Sequence changes in a minibinder against a DUF1993 domain-containing protein

The target is a DUF1993 domain-containing protein from Lasiosphaeriaceae.

Target sequence: MAPINLYDSTISLYDKAFSSLIAVLEKAKLETPEKVAALPSARLIDDMLPLTMQVAIASSIAKKTIERLLPARAPLRVWADDEKTLDELINRAKETQELLATVSREDLDGLEDNDVQLAMGKVTVDTTAYGYVFGYSLPNIFFHVSTAYAILRKEGVPVGKLDYLVPFLSPYKKSEA

Starting binder sequence: MSKEERREELERELEEIEEEKREEEDPLLKEFNRLESSPNPNGPELDPILDEFFITEGEYDRKMYDVKLQLFELDK

Structure prediction before any mutation:
């Protein structure tokens, strides 16, 4: 049984999360082209952020995770957070995957107990890389990825759980001749 | 300007932007903490404050990016 490590818990997993986002956004374009113009501003409920910001925040969490785990890599790119179309959201997800791809397994191996400090106004929160990932980064990114999926489903895009899950399942399929 | 003087100038500029960020974020965090500490915290009332905090984080990331990039390039 492979040990749980930072690379598999962040880079590899988050890359699959963005593949999942791309898959469901592409399905919206293919299966419900009449909805494409309205989807970016769609929300689950009035006081929750629209699809554009769900994707933007998920993307920003992934970028911030790299900066916090590998501070020598900061500053990484910034986005204007002004995406207005599904194509722009798909592009942002792909750009986020490109950023994730710059980090190797060797970059993160052994850093699990490294200190991570989070500035919260005038207060500093001290945690470990594992504490940060499993207590904040991971649950937060999946909250926004799942919310983006739910917005699409609510708006009538014919996405199901399998559309969401396939990118996570593919690496674990046995290869048979 | 010497490399050291330029570094000091960029660090001063960054600290000024970070102070502005803290001044903008602190009222949001105080209001969040006030509401969250009530006997029956209301999740939907709290969420717009969190959203504004994250949006503010993005705004200041953009303001600081050029300064941080220049510091990174200076140390190359």
């Amino acid at each position: 049984m492979a040990p749980i490590n930072l690379y598999d818990s962040t880079i590899s997993l988050y890359d699959k999360a963005f593949s999942s986002l791309i898959a469901v956004l592409e399905k919206a374009k293919l299966e419900t082209p009449e909805k494409v113009a309205a989807l970016p501003s769609a929300r689950l409920i009035d006081d929750m952020l629209p699809l554009t910001m769900q994707v933007a925040i998920a993307s920003s969490i992934a970028k911030k995770t790299i900066e916090r785990l590998l501070p020598a890599r900061a500053p990484l790119r910034v986005w204007a957070d002004d995406e207005k179309t599904l194509d722009e959201l798909i592009n942002r997800a792909k750009e986020t995957q490109e950023l994730l791809a710059t980090v190797s397994r060797e970059d993160l191996d052994g850093l699990e107990d490294n200190d991570v400090q989070l500035a919260m106004g005038k207060v500093t929160v001290d945690t470990t890389a594992y504490g940060y990932v499993f207590g904040y980064s991971l649950p937060n990114i999946f909250f926004h990825v799942s919310t983006a999926y739910a917005i699409l489903r609510k708006e009538g895009v014919p996405v199901g759980k399998l559309d969401y899950l396939v990118p996570f399942l593919s690496p674990y399929k046995k290869s048979e001749a | 300007m010497s490399k050291e003087e330029r570094r000091e100038e960029l660090e001063r500029e960054l600290e000024e932007i970070e102070e502005e960020k803290r001044e903008e974020e602190d009222p949001l965090l105080k209001e969040f903490n006030r509401l969250e500490s009530s006997p029956n915290p209301n999740g939907p009332e709290l969420d717009p404050i969190l959203d504004e905090f994250f949006i503010t984080e993005g705004e200041y990331d953009r303001k600081m990016y050029d300064v941080k990039l220049q510091l990174f390039e200076l140390d190359k």

All structures and binding changes described here are computational predictions, not experimental observations.

The binder carrying Phe53→Tyr/Phe72→Trp is predicted to underperform the starting sequence. Both positions lie in helix 2, where Phe53 only grazes target Met120 and Phe72 has no stable contact. The mutant cannot be placed reliably on the target, so the loss cannot be traced to either change.

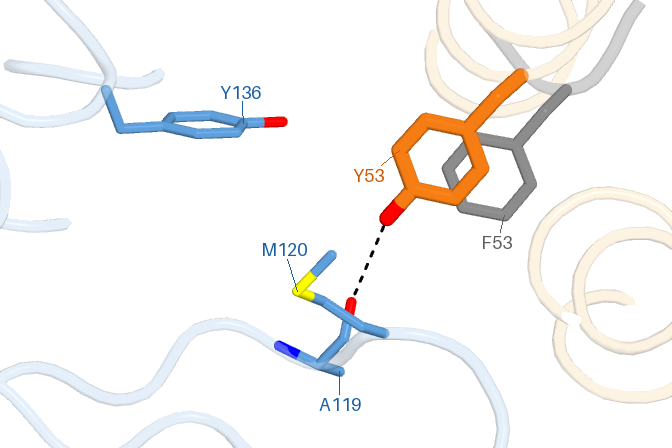
Phe53→Tyr near target Ala119, Met120 and Tyr136, with the old side chain in gray, the new one in orange and target residues in blue. In every panel, a dashed line is a polar contact in that particular model; the text goes by what most predictions agree on, which may be fewer bonds.

With Val67→Ile in helix 2, the binder is expected to be a tighter partner. Neither side chain steadily touches the target, so the contacts do not explain the gain. This mutant becomes the parent sequence, the best design so far and the basis for further changes and comparisons.

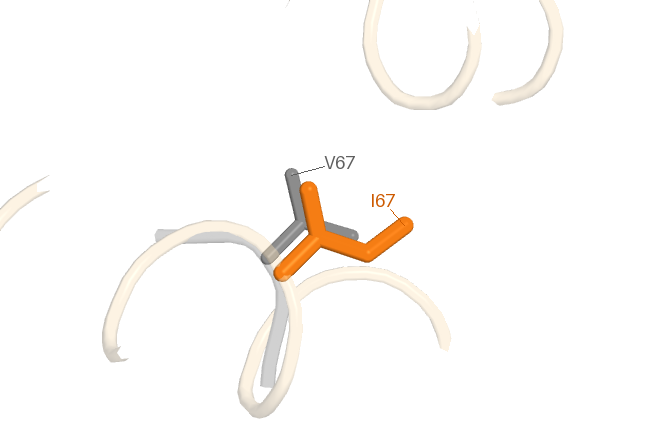
Val67→Ile, with no target residue close enough to be drawn.

Glu25→Gln/Lys68→Met is predicted to weaken binding sharply. In the parent sequence, Glu25 in helix 1 brushes target Gly121, and Lys68 in helix 2 rests against target Pro75. Each change removes a charge at roughly constant size, but the mutant has no dependable binding mode and their effects cannot be separated.

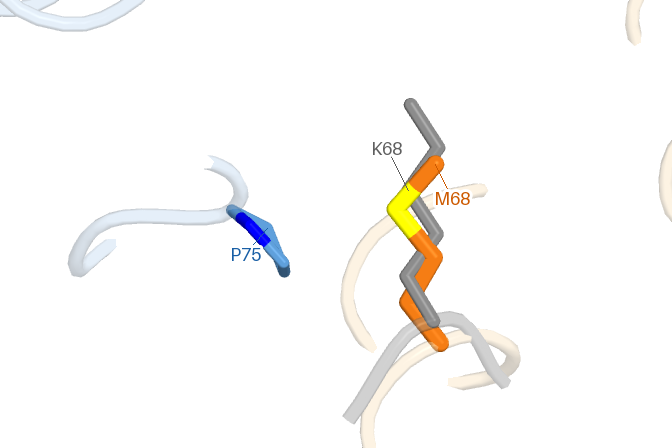
Lys68→Met beside target Pro75.

Phe53→Met/Phe54→Tyr greatly helps modelled binding. In helix 2, binder Met53 makes only marginal contact with target Met120. Whereas Phe54 skims target Tyr136 and Asn140, Tyr54 packs against target Met53, Ile57, Ser60 and Asp81 and hydrogen-bonds to Ser60 and Asp81. A ring tipped with a hydroxyl plausibly suits this partly nonpolar, partly polar patch, although neither change is tested alone. Elsewhere, binder Glu57, Tyr65 and Phe72 gain contact with target Lys64, Leu76 and Arg73, respectively, while binder Arg62 loses its salt bridge to target Asp81. Both changes enter the parent sequence.

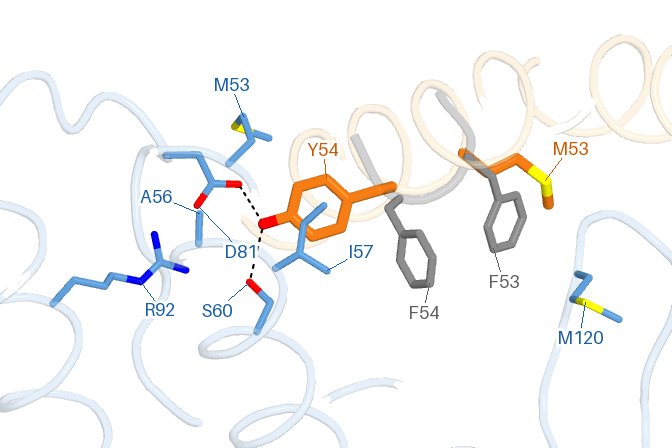
Phe53→Met/Phe54→Tyr with target Met53, Ala56, Ile57, Ser60, Asp81, Arg92 and Met120.

Carrying Glu25→Tyr/Tyr54→Ile, the design is expected to bind much more weakly than the parent sequence. In the parent, Glu25 now hydrogen-bonds to the backbone of target Gly121, a site that may not suit a bulky ring. Isoleucine at position 54 has no hydroxyl to offer target Ser60 and Asp81. Either change could be responsible, and no reliable complex emerges to distinguish them.

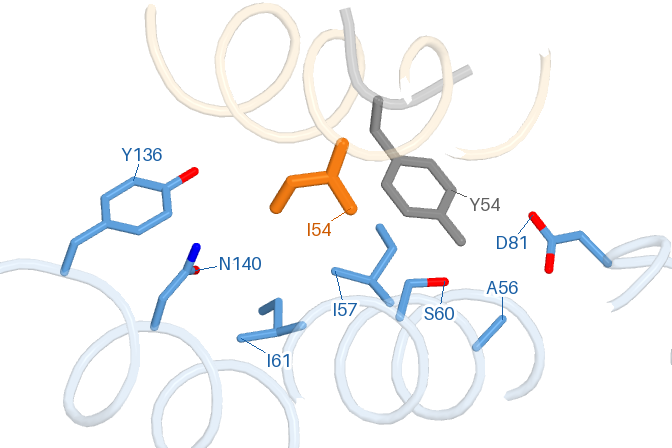
Tyr54→Ile with target Ala56, Ile57, Ser60, Ile61, Asp81, Tyr136 and Asn140.

The Leu29→Phe/Lys68→Leu mutant falls far short of the parent sequence in predicted binding. Position 29, in helix 1, shifts from target Val123 to Met120 and Gly121, while Leu68 keeps the contact with target Pro75. A salt bridge to target Lys122 passes from binder Asp26 to Glu23, and binder Tyr65 and Phe72 lose contact with target Leu76 and Arg73, respectively. This suggests a shift across both helices, which cannot be assigned to one change.

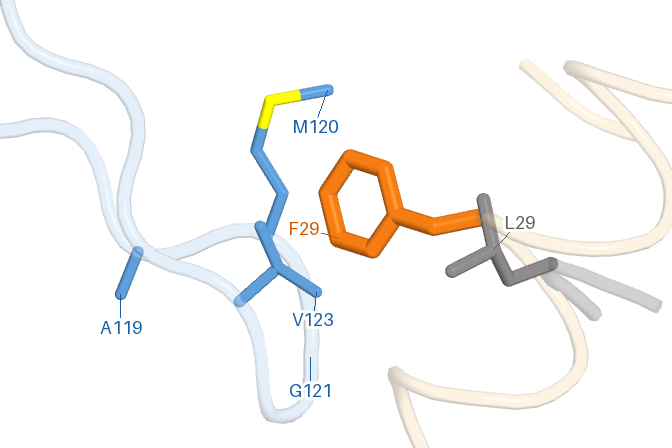
Leu29→Phe with target Ala119, Met120, Gly121 and Val123.

Introducing Asn40→Gly makes the binder a much looser partner in the prediction. This loop position has no steady target contact before or after, yet binder Phe72 loses its packing against target Arg73 and Ala74. Glycine may make the loop more flexible and disturb the placement of the helices, although the contacts do not establish this.

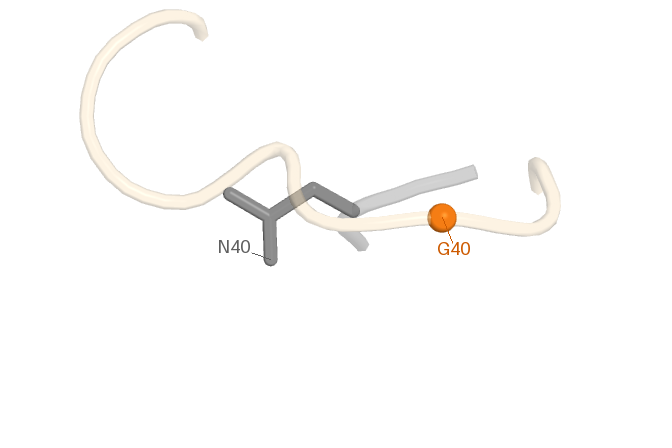
Asn40→Gly, with no target residue near enough to be drawn.

Phe72→Trp alone is predicted to leave binding about unchanged. Both rings lie against target Arg73, Ala74 and Pro75, and tryptophan adds a hydrogen bond to the backbone of target Ala72. Such a bond may yield little because it replaces one to water. The parent sequence stays as it is.

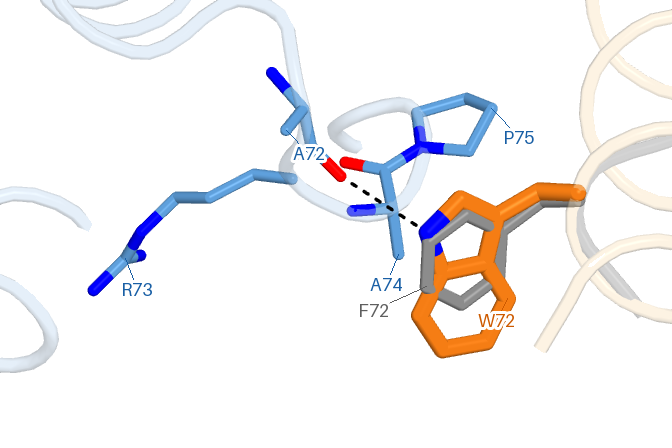
Phe72→Trp with target Ala72, Arg73, Ala74 and Pro75.

Glu25→Lys/Tyr65→Val severely hinders computed binding. Tyr65, in helix 2, lies along the target loop from Pro75 to Val78, a stretch that valine is probably too small to cover. Lysine reverses the charge of the residue that bonds to target Gly121. Both are plausible causes, but the mutant's position on the target is too uncertain to decide between them.

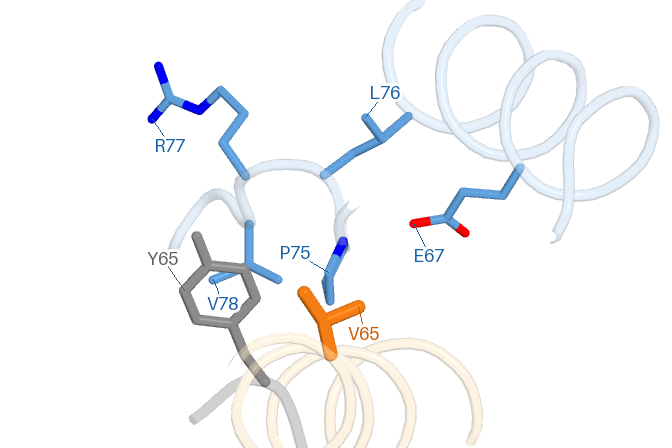
Tyr65→Val, laid onto the parent's pose, with target Glu67, Pro75, Leu76, Arg77 and Val78.

With Pro48→Gln/Phe72→Trp, the design is expected to be a stronger binder than the parent sequence. Pro48, in helix 2, has no stable contact, whereas Gln48 lightly touches target Asp47. Trp72 again packs along target Arg73 to Pro75 and bonds to the backbone of target Ala72. Because Trp72 alone is neutral in the same parent, the gain appears to require Gln48, by itself or in combination. Removing a proline may allow a more regular helix. Both changes are carried forward.

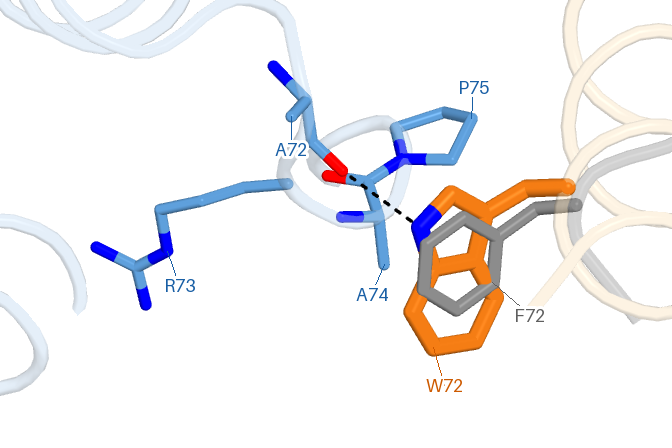
Phe72→Trp in the double mutant, with target Ala72, Arg73, Ala74 and Pro75.

The binder carrying only Glu25→Lys is predicted to underperform the new parent sequence by a wide margin. Lys25 keeps neither the packing nor the backbone hydrogen bond at target Gly121. Binder Glu57 also loses its packing against target Lys64, as does Trp72 against target Ala74 and Pro75. A lysine side chain cannot accept a hydrogen bond as glutamate does, and nearby target Lys122 may repel it.

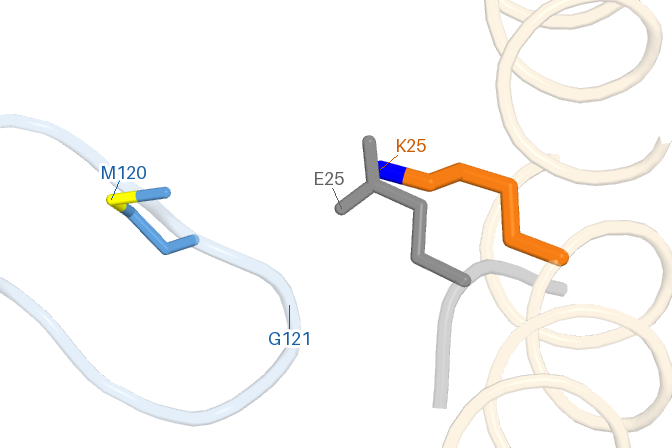
Glu25→Lys with target Met120 and Gly121.

If Ile55→Phe/Leu69→Val is introduced in helix 2, the binder is expected to remain about as tight a partner. Phe55 reaches target Met53, where Ile55 has no steady contact, and Val69 sits against target Pro75, which Leu69 only grazes. The added nonpolar contact brings no clear benefit, and neither change is kept.

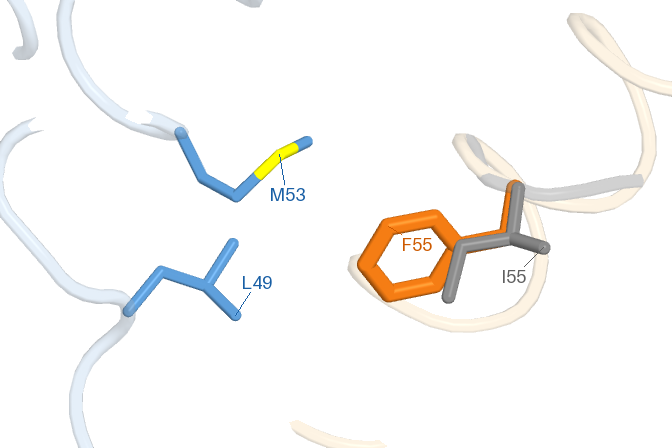
Ile55→Phe with target Leu49 and Met53.

Leu29→Tyr is predicted to have little effect on binding. Tyr29 retains the contact with target Met120 and extends to Gly121, while binder Glu25 loses its packing and hydrogen bond there. The ring may compensate for that loss, which implies that the Glu25 bond is not indispensable. The parent sequence keeps Leu29.

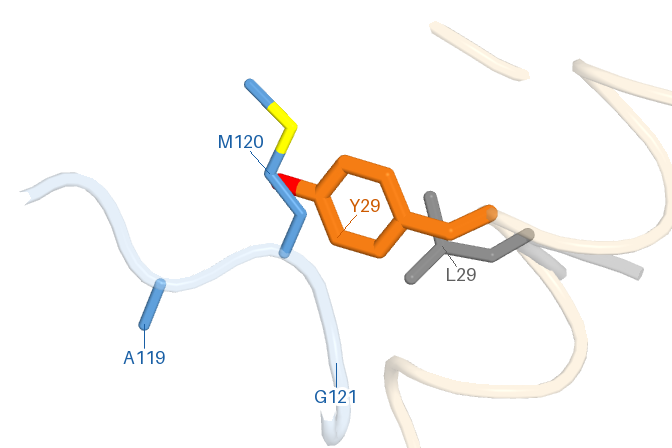
Leu29→Tyr with target Ala119, Met120 and Gly121.

Glu25→Pro/Asp26→His strongly hinders modelled binding. In the parent sequence, these acidic residues meet target Gly121 and Lys122, respectively. The mutant removes both charges and puts a proline within helix 1, where it may distort the backbone. No trustworthy complex is obtained, so these explanations remain tentative.

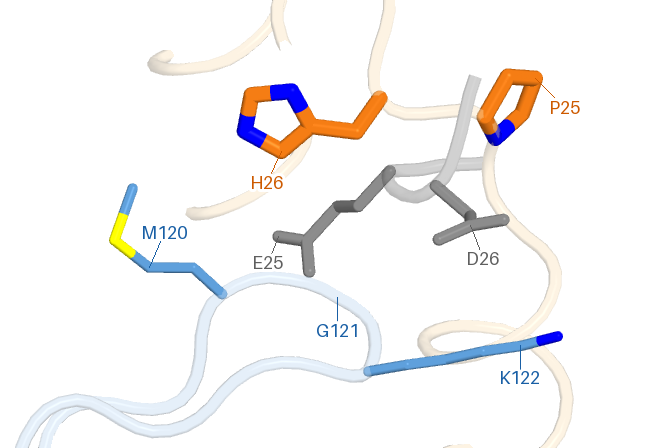
Glu25→Pro/Asp26→His, laid onto the parent's pose, with target Met120, Gly121 and Lys122.

Carrying Leu69→Val alone, the design is expected to bind much like the parent sequence. Valine again turns a glancing contact with target Pro75 into steady packing, apparently without adding much to the interface. The change is not kept.

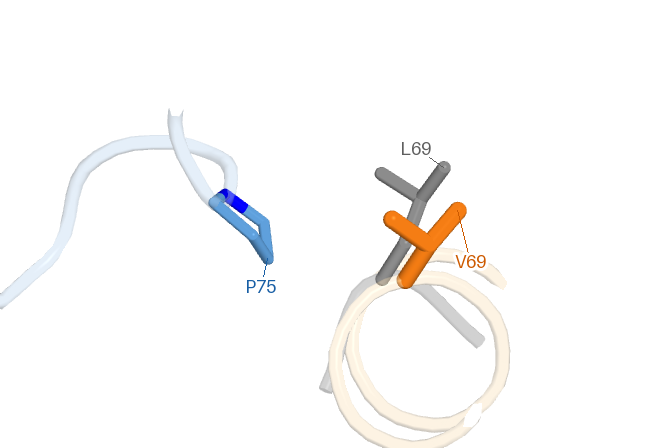
Leu69→Val beside target Pro75.

The Glu25→Asp/Asp26→Lys mutant underperforms the parent sequence in predicted binding. Neither new residue holds a steady contact, whereas their predecessors meet target Gly121 and Lys122. Binder Leu29 moves from target Met120 to Gly121 and binder Asn33 reaches target Lys122, while binder Arg22 and Glu57 lose their packing against target Gly121 and Lys64, respectively. Aspartate may be too short, and lysine may be repelled by target Lys122, but the effects are not separated.

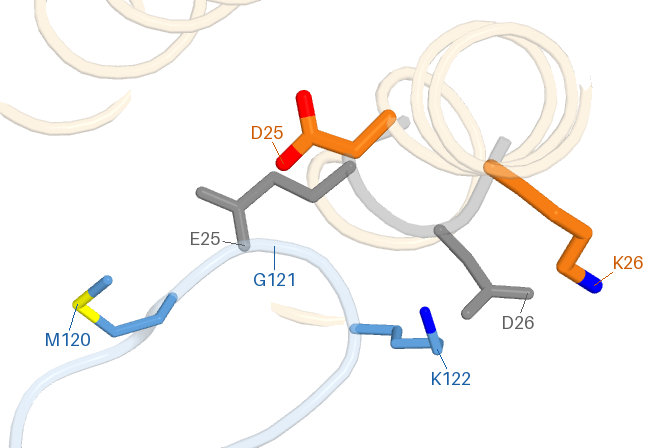
Glu25→Asp/Asp26→Lys with target Met120, Gly121 and Lys122.

The best design overall carries Pro48→Gln/Phe53→Met/Phe54→Tyr/Val67→Ile/Phe72→Trp. It is predicted to bind far better than the starting sequence, and its interface is modelled with confidence.

Final binder sequence: MSKEERREELERELEEIEEEKREEEDPLLKEFNRLESSPNPNGPELDQILDEMYITEGEYDRKMYDIKLQLWELDK

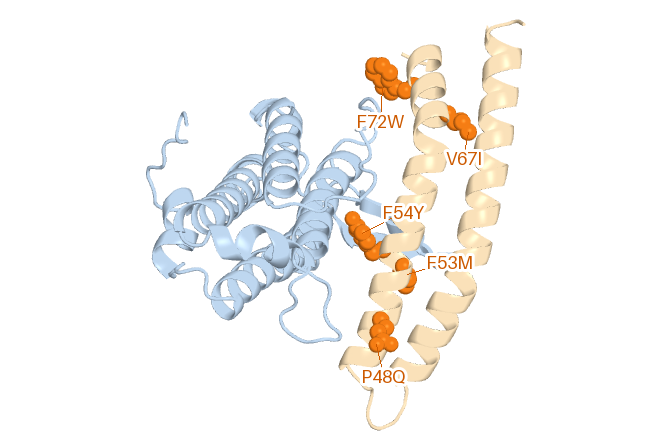
The final complex, with the target in pale blue, the binder in pale orange and side chains that differ from the start as orange spheres.

The predictions favor a binder whose helix 2 presents aromatic side chains to the target. Tyr54, introduced together with binder Met53, combines packing against target Met53 and Ile57 with hydrogen bonds to target Ser60 and Asp81. Tyr65, Lys68 and a large ring at position 72 line the target loop around Pro75, although tryptophan alone offers no clear advantage over phenylalanine. Acidic Glu57 and Asp61 pair with target Lys64, Arg62 bonds to the backbone of target Trp79, and Asp51 rests on target Leu49, but these binder positions are never varied. Ile67 and, alongside Trp72, Gln48 are favored despite little or no target contact, whereas extra packing from positions 55 and 69 adds no clear gain.

In helix 1, the predictions favor Glu25 and Asp26 beside target Gly121 and Lys122, with leucine or tyrosine at position 29 against target Met120. The clearest changes to avoid are lysine at binder position 25 and glycine at position 40, each strongly unfavorable by itself. All other mutants that replace Glu25, Asp26, Tyr54, Tyr65 or Lys68 also lose predicted binding, though that evidence comes only from paired changes.